Substitutions in a minibinder against the copper chaperone PCu(A)C

Our target was the copper chaperone PCu(A)C from Burkholderiales, with this sequence: MTRVLSRRALLALGAAFTLSAQAAEPLTVGAPWVRPAVAGQGATGAFMQLRAGPALRLIGARSPAAARVEIHEMKMDGEVMRMRAIPGLDLPAGQTVALQSGGYHLMLLKPFQPLKVGDTVPLTLVVQDAAMKRHEITVQAPVRQAPPGQAGAAKDEHGHHDHHGHGDHKH

We started from this 67-residue minibinder: ETEFFAKRFFNELKELLAKGNKEAAKRAIKEVMRSMSPEQREDFKKFMVVFEGEFFADLFREVLKEE

The two are predicted to dock like this:
């Protein structure tokens, strides 16, 4: 009459109950910035580095500074440049996806007023996780003539693809 | 909807700017915009602010101020 194994298995399961319940940091936004816009311009670009902890999909964006924000893709097809709005952009787990000039970017449409160097533009990103839940992340993007940390840097310094733009996005 | 522009025009602008001929580059922009429909001009503006970096965006802003 020996039932020792089943009782010891129950005790071992109790020890495994200390699993961490802390969620991984969902999205880190690095080096966000917006290109200036004058009256009559109708559109401007926003750029950043996106690093997802878990796999995410960027499905939208908005800003109080503009009527609409779209996710765009530009690519070269021989002698033709193609640009289109896309419904979403996959952010693979643990990877950095760059939103940059000549590639993926955000397009701010019909800014409500001119955007000048020194202004700060709030950008709200909408991401969706594997469970189809939506999360919103808001960042403050300075208006700049050039990417952060790239003024005069021509060599290795476009290594400002670093995900840690401001450190306050500790995730 | 996909929007298309000939790469050749932007390469010609780059060549003019590399030679320091900013006024010729502005004239080329104004000339091509004059031939466009309103819809084509809106598409062109989008390209000018995201294609290949700050020089085109700055040049285009100068053209808009002169209009």
């Amino acid at each position: 009459m020996t039932r020792v194994l089943s009782r010891r298995a129950l005790l071992a399961l109790g020890a495994a109950f200390t699993l961490s319940a802390q969620a991984a940091e969902p999205l880190t936004v690095g080096a966000p910035w917006v290109r200036p816009a004058v009256a009559g311009q109708g559109a401007t670009g926003a750029f950043m580095q996106l690093r997802a902890g878990p796999a995410l999909r960027l499905i939208g964006a908005r800003s109080p500074a503009a009527a609409r924000v779209e996710i765009h893709e530009m690519k070269m097809d021989g002698e033709v440049m193609r640009m289109r709005a896309i419904p979403g952009l996959d952010l693979p787990a643990g990877q950095t996806v760059a939103l940059q000039s000549g590639g993926y970017h955000l397009m701010l449409l019909k800014p409500f007023q001119p955007l000048k160097v020194g202004d700060t533009v709030p950008l709200t990103l909408v991401v969706q996780d594997a469970a189809m839940k939506r999360h919103e992340i808001t960042v403050q993007a300075p208006v700049r003539q050039a990417p952060p940390g790239q003024a005069g840097a021509a060599k290795d310094e476009h290594g400002h693809h670093d995900h840690h733009g401001h450190g306050d996005h500790k995730h | 909807e996909t929007e298309f522009f000939a790469k050749r025009f932007f390469n010609e602008l780059k060549e003019l700017l590399a030679k320091g001929n900013k006024e010729a580059a502005k004239r080329a922009i104004k000339e091509v915009m004059r031939s466009m429909s309103p819809e084509q001009r809106e598409d062109f503006k989008k390209f000018m602010v995201v294609f290949e970096g700050e020089f085109f965006a700055d040049l285009f802003r100068e053209v808009l101020k002169e209009e």

All the structures and outcomes that follow were computed, and none was measured in the laboratory.

1. With F51Y, the modelled interface was likely about as good as that of the incumbent, our best design so far. Binder Phe51 lay in a loop against target Met74 and Met81, and tyrosine kept both contacts. The ring apparently did the same job with or without a hydroxyl, so the starting design stayed.

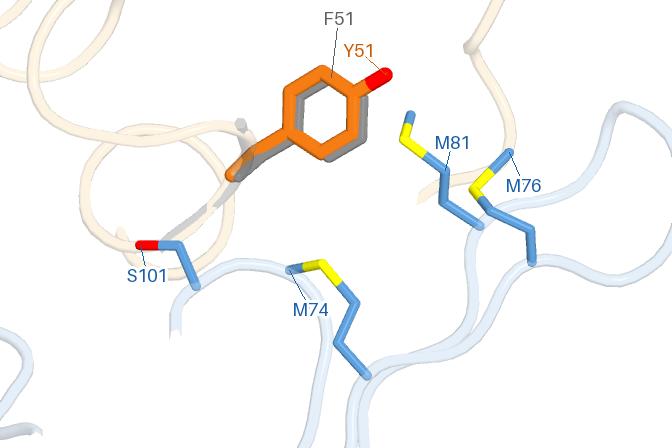
F51Y, with the old side chain in gray, the new one in orange, and target Met74, Met76, Met81 and Ser101 in blue. Each close-up shows one of several predicted models, with close polar atoms joined by dashes; some don't hold up in repeat predictions, and the text doesn't count them.

2. As a result of F47E/V49S, predicted affinity was neither gained nor lost. In the binder's third helix, Phe47 had rested against target Met74, Met81, Arg82 and Met83. Glutamate kept Met74 and Met83, reached Met107, and hydrogen-bonded to His72 and His105. Binder Ser49 traded valine's contacts with target Arg35, Gln41 and Thr44 for a bond to the Ala43 backbone. The whole binder shifted, so new polar contacts may have offset the losses. We kept neither substitution.

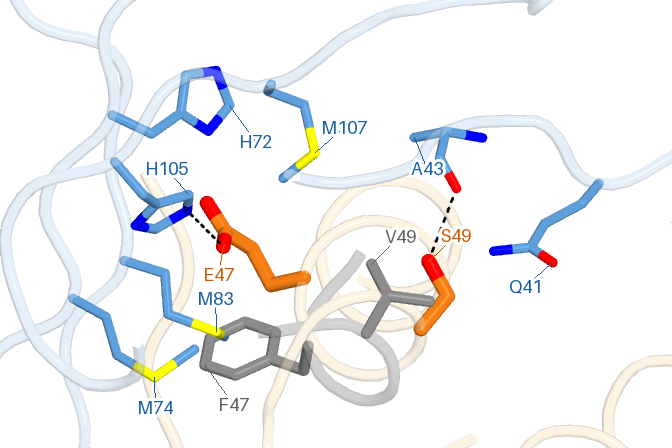
F47E/V49S, with target residues including Ala43, His72, Met74, Met83 and His105.

3. After E3I, binding was predicted to be stronger. Position 3 sat in the binder's strand, its backbone hydrogen-bonded to that of target Met83 both before and after. That unchanged bond did not explain the gain, although isoleucine generally favors strands and would be a suitable nonpolar neighbor for methionine. E3I was carried forward.

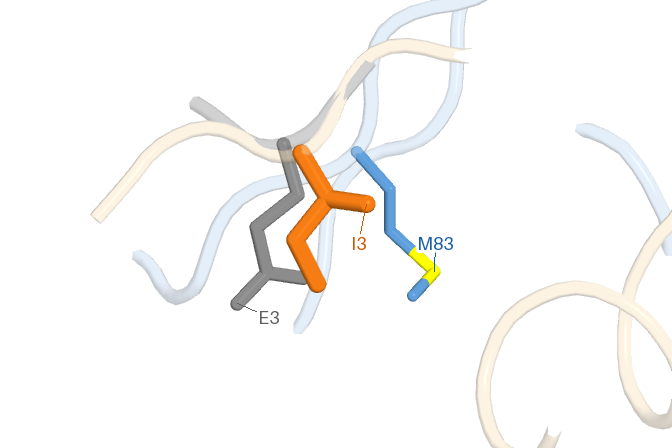
E3I beside target Met83.

4. Introducing K45E into the binder greatly raised its predicted affinity. Lys45, in the third helix, had bonded to the backbone of target Gly40. Glutamate instead settled against target Gln41 and Gly42 and hydrogen-bonded to the backbone of Gly42 and Ala43. Lysine donates hydrogen bonds whereas a carboxylate accepts them, so the backbone NH groups along this stretch probably suited an acceptor. The incumbent now carried E3I/K45E.

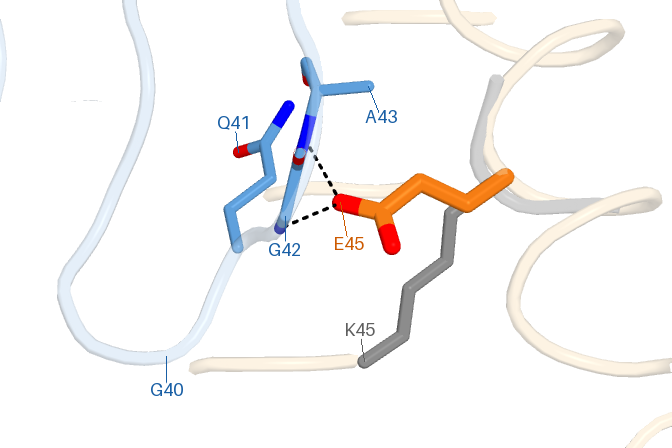
K45E with target Gly40, Gln41, Gly42 and Ala43.

5. The thing to know about I3V/F4E is that it weakened the modelled interaction. In the incumbent's strand, Ile3 now lay against target Met83 as well as bonding to its backbone, and valine did both too. Binder Glu4 kept phenylalanine's contacts with target Val80 and Arg82 and added a salt bridge to Arg82. These contacts did not account for the decline, and we could not separate the two substitutions.

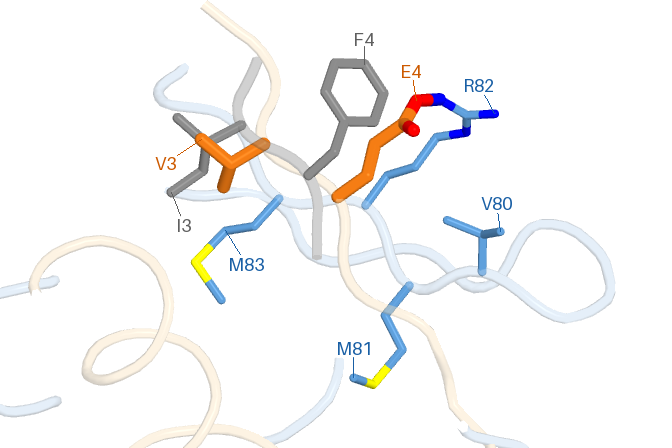
I3V/F4E with target Val80, Met81, Arg82 and Met83.

6. In our calculations, F5A was predicted to weaken binding. The binder's strand kept its backbone hydrogen bond to target Met81, but alanine lost the packing that Phe5 had made against that methionine. In this design, the ring probably contributed by covering nonpolar surface that a methyl group could not reach. Phe5 stayed.

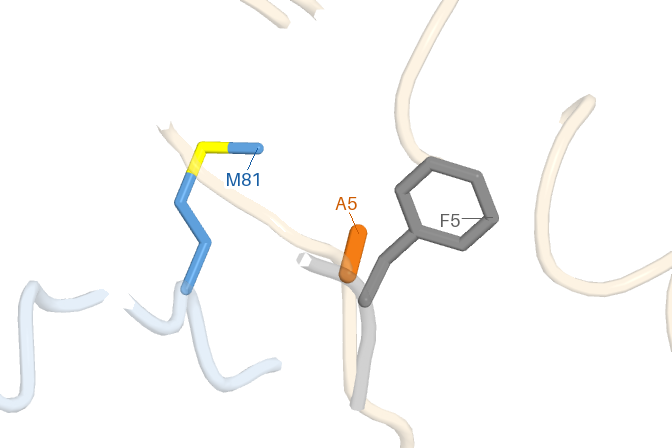
F5A beside target Met81.

7. With E54L, the modelled interface was likely worse than the incumbent's. Glu54, in the binder's fourth helix, touched target Ala146 and Pro147, and so did leucine. We might have expected those nonpolar neighbors to welcome leucine, and the contacts gave no reason for the result. Glu54 was retained.

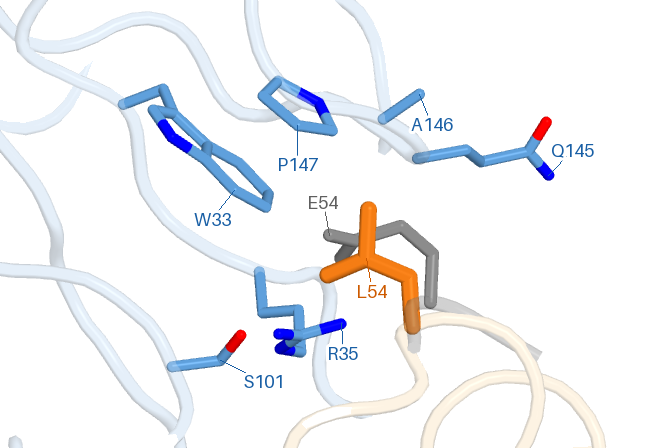
E54L with target residues including Trp33, Arg35, Ala146 and Pro147.

8. As a result of F47K, a great deal of predicted affinity was lost. Binder Lys47 still touched target Met81 and Met83 and bonded to the Met81 backbone, but gave up Met74 and Arg82. The binder's strand suffered too: Ile3 lost both its bond and its packing with target Met83, and Phe4 lost Arg82. The ring may have filled this methionine-rich patch while supporting the strand. Glutamate had been tolerated here, but with histidine partners, a second substitution and a shifted pose.

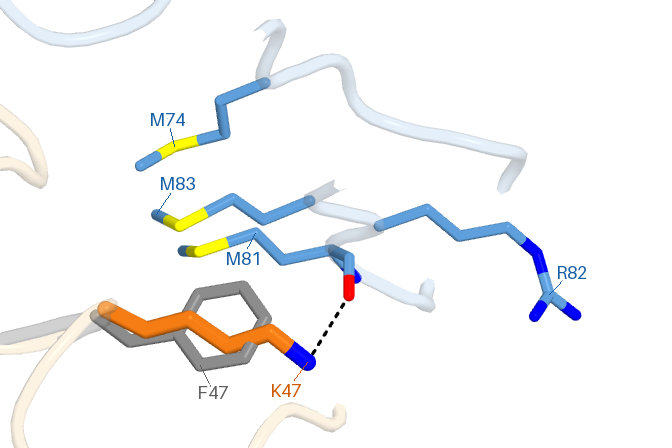
F47K with target Met74, Met81, Arg82 and Met83.

9. After K46Y/F60L, computed binding was weaker. In the binder's third helix, Tyr46 kept lysine's contacts with target Met83 and Met107 and added Ala43, His72 and Leu109. Next door, however, binder Glu45 lost its packing against target Gln41 and Gly42 and its bond to Ala43. Binder position 60 only grazed target Gln41 with either side chain. The bulky tyrosine may have displaced Glu45, though this trial did not isolate it.

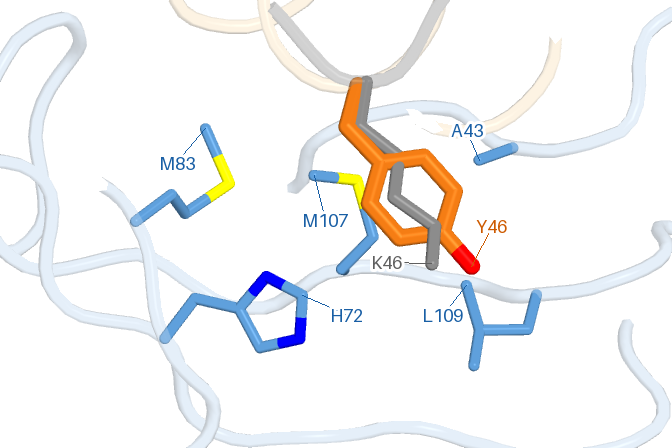
K46Y with target Ala43, His72, Met83, Met107 and Leu109.

10. Introducing E45I/V50I sharply lowered the binder's predicted affinity. Ile45, whose side chain cannot form hydrogen bonds, lost those to target Gly42 and Ala43 and hardly reached that stretch. Binder Ile50 kept valine's packing against target Phe47, Met83, His105 and Met107, but lost the backbone bond to Gly102. Given the fourth trial, removing the carboxylate was probably costly, and extra bulk at position 50 may have added to the cost.

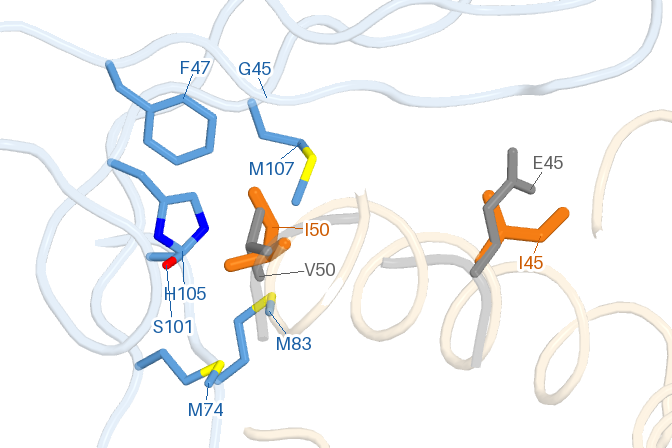
E45I/V50I with target residues including Phe47, Met83, His105 and Met107.

11. The point about F47L/L64V is that it weakened the predicted interaction. Of the binder ring's former partners, Leu47 kept only target Met83, while binder Phe5 and Phe51 lost packing against target Met81 and Met76, respectively. In the fourth helix, binder Val64 kept target Val38 and exchanged Gln41 for Gly40. Either substitution could have mattered, but leucine seemed too small to span the methionine patch. The incumbent remained E3I/K45E.

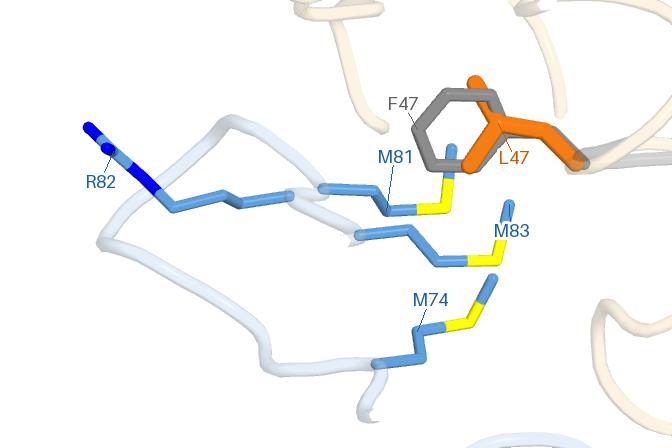
F47L with target Met74, Met81, Arg82 and Met83.

12. In our calculations, V50A/F51M was predicted to strengthen binding. Binder Ala50 kept the backbone bond to target Gly102 and the contact with His105, while letting go of target Phe47, Met83 and Met107. Binder Met51 kept target Met74 and Met81, lost Met76, and bonded through its backbone to Arg35. Nearby, the backbone of binder Gly53 gained bonds to target Arg35 and Ser101. A smaller residue followed by a more flexible one perhaps let this loop settle closer, though neither could be credited alone. Both joined the incumbent.

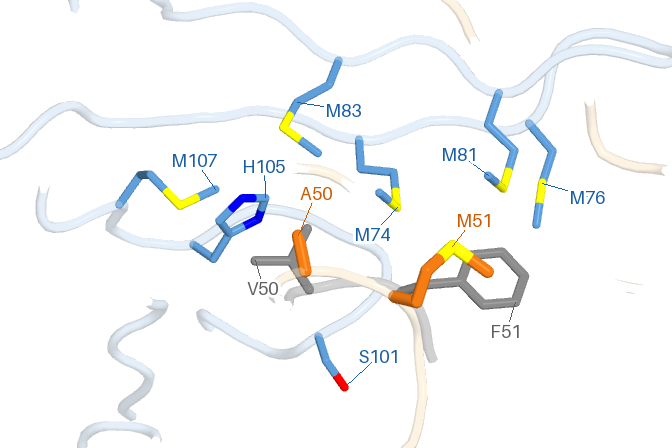
V50A/F51M with target residues including Met74, Met81, Ser101 and His105.

13. With F4Y, the modelled interface was likely on a par with the incumbent's. Either ring in the binder's strand lay against target Arg82, and the hydroxyl found no new partner. An aromatic face can rest along an arginine side chain, which may be why both served equally. We kept Phe4.

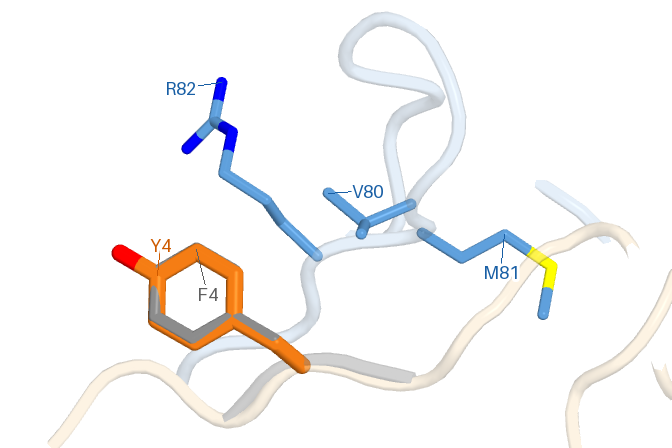
F4Y with target Val80, Met81 and Arg82.

14. As a result of F5M/D58I, expected affinity neither rose nor fell appreciably. Binder Met5 kept the strand's backbone bond to target Met81 and restored packing there that Phe5 had lost in the twelfth trial. Position 58, in the binder's fourth helix, only brushed target Gln145 either way. Elsewhere, binder Arg61 gained a bond to Gln145, and binder Lys46 lost target Met83. These changes may have balanced out, and the incumbent stood.

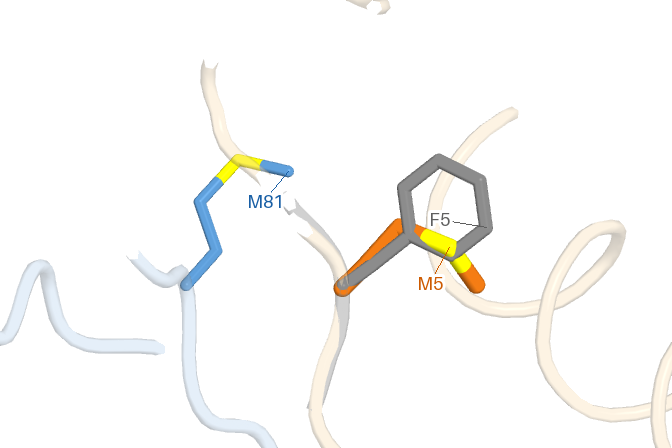
F5M beside target Met81.

15. After E52T, binding was predicted to be weaker. Neither side chain in this binder loop made more than glancing contact with target Ser101 and Gly102. Yet the neighboring binder Gly53 lost its backbone bonds to target Arg35 and Ser101. Threonine branches close to the backbone and may have altered the loop's shape, which would explain how a residue with so little contact could matter.

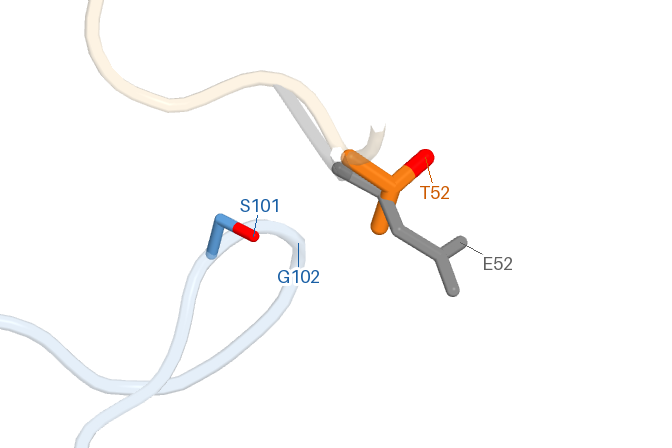
E52T with target Ser101 and Gly102.

16. Introducing K46V into the binder lowered its computed affinity by a large margin. Valine still touched target Met83 and Met107, so the direct contacts did not explain the drop. Farther away, despite some gains, binder Ile3 lost its packing against Met83, and binder Met51 lost its bond to target Arg35. Valine is less favorable in helices than lysine and might have disturbed how the third helix sat. Lys46 stayed.

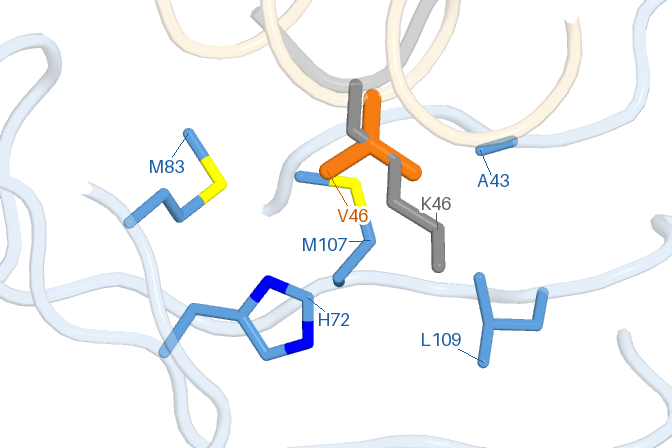
K46V with target Ala43, His72, Met83, Met107 and Leu109.

17. The thing to know about E52P/D58I is that it greatly weakened the modelled interaction. Binder Pro52 only skimmed target Arg35 and Ser101, and binder Ile58 had no consistent partner. Some new packing appeared elsewhere, but binder Glu45 lost its contact with target Gln41 and its bond to Gly42, and binder Ile3 lost its packing against target Met83. Since D58I had been tolerated alongside F5M, proline's constrained backbone was the likelier cause. We kept neither substitution.

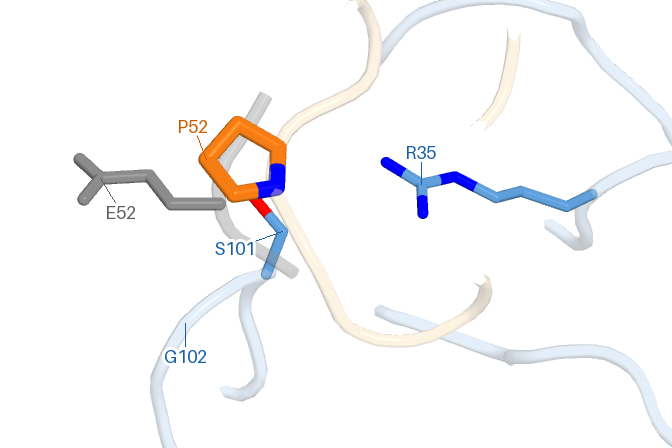
E52P with target Arg35, Ser101 and Gly102.

18. In our calculations, V49N was predicted to weaken binding. In the binder's third helix, Asn49 kept the backbone bond to target Arg35 and the packing against Thr44, and added hydrogen bonds to Gln41 and the Ala43 backbone. It lost target Met107, however, and binder Met51 lost its own bond to Arg35. The new bonds perhaps failed to repay those losses and the cost of stripping water from an amide.

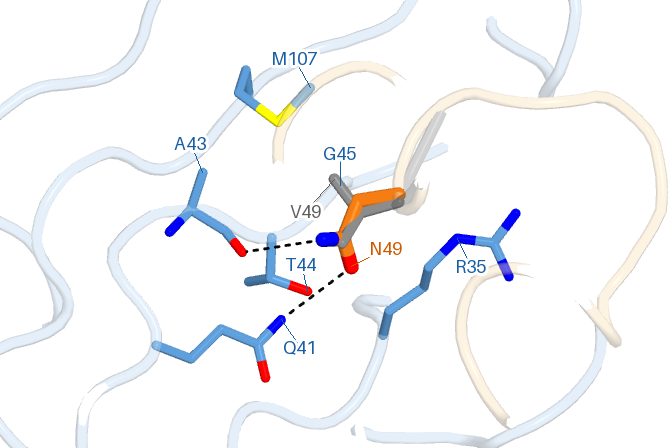
V49N with target residues including Arg35, Gln41, Ala43, Thr44 and Met107.

The best design overall carried E3I/K45E/V50A/F51M. It was predicted to bind far better than the starting design, and its interface was modelled with confidence.

Its sequence was: ETIFFAKRFFNELKELLAKGNKEAAKRAIKEVMRSMSPEQREDFEKFMVAMEGEFFADLFREVLKEE

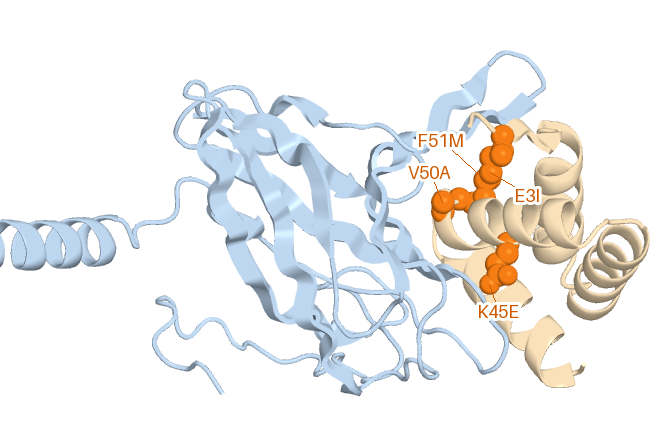
The whole final complex, with the target in pale blue, the binder in pale orange, and side chains that differ from the start as orange spheres.

So what did this target want from a binder? The predictions favored a short strand paired with the backbone of target Met81 and Met83, with isoleucine at binder position 3, an aromatic ring at 4, and a sizeable nonpolar side chain at 5. In the binder's third helix, they favored Glu45, the largest single gain, for bonding to the backbone of target Gly42 and Ala43. They also favored binder Lys46 against target Met83 and Met107, binder Phe47 across the methionine patch, and nonpolar Val49 against target Thr44 and Met107. Beyond these, small Ala50 and flexible Met51 were favored as a pair, with the binder's backbone there and at Gly53 bonding to target Arg35, Ser101 and Gly102. Glutamate was preferred at binder positions 52 and 54.

The predictions argued against alanine at binder position 5, valine at 46, lysine at 47, asparagine at 49, threonine at 52 and leucine at 54. Paired substitutions also cast doubt on isoleucine at 45, tyrosine at 46, leucine at 47 and proline at 52. An extra salt bridge or wider packing did not guarantee a predicted gain, and the favored designs preserved the hydrogen bonds to the target's backbone.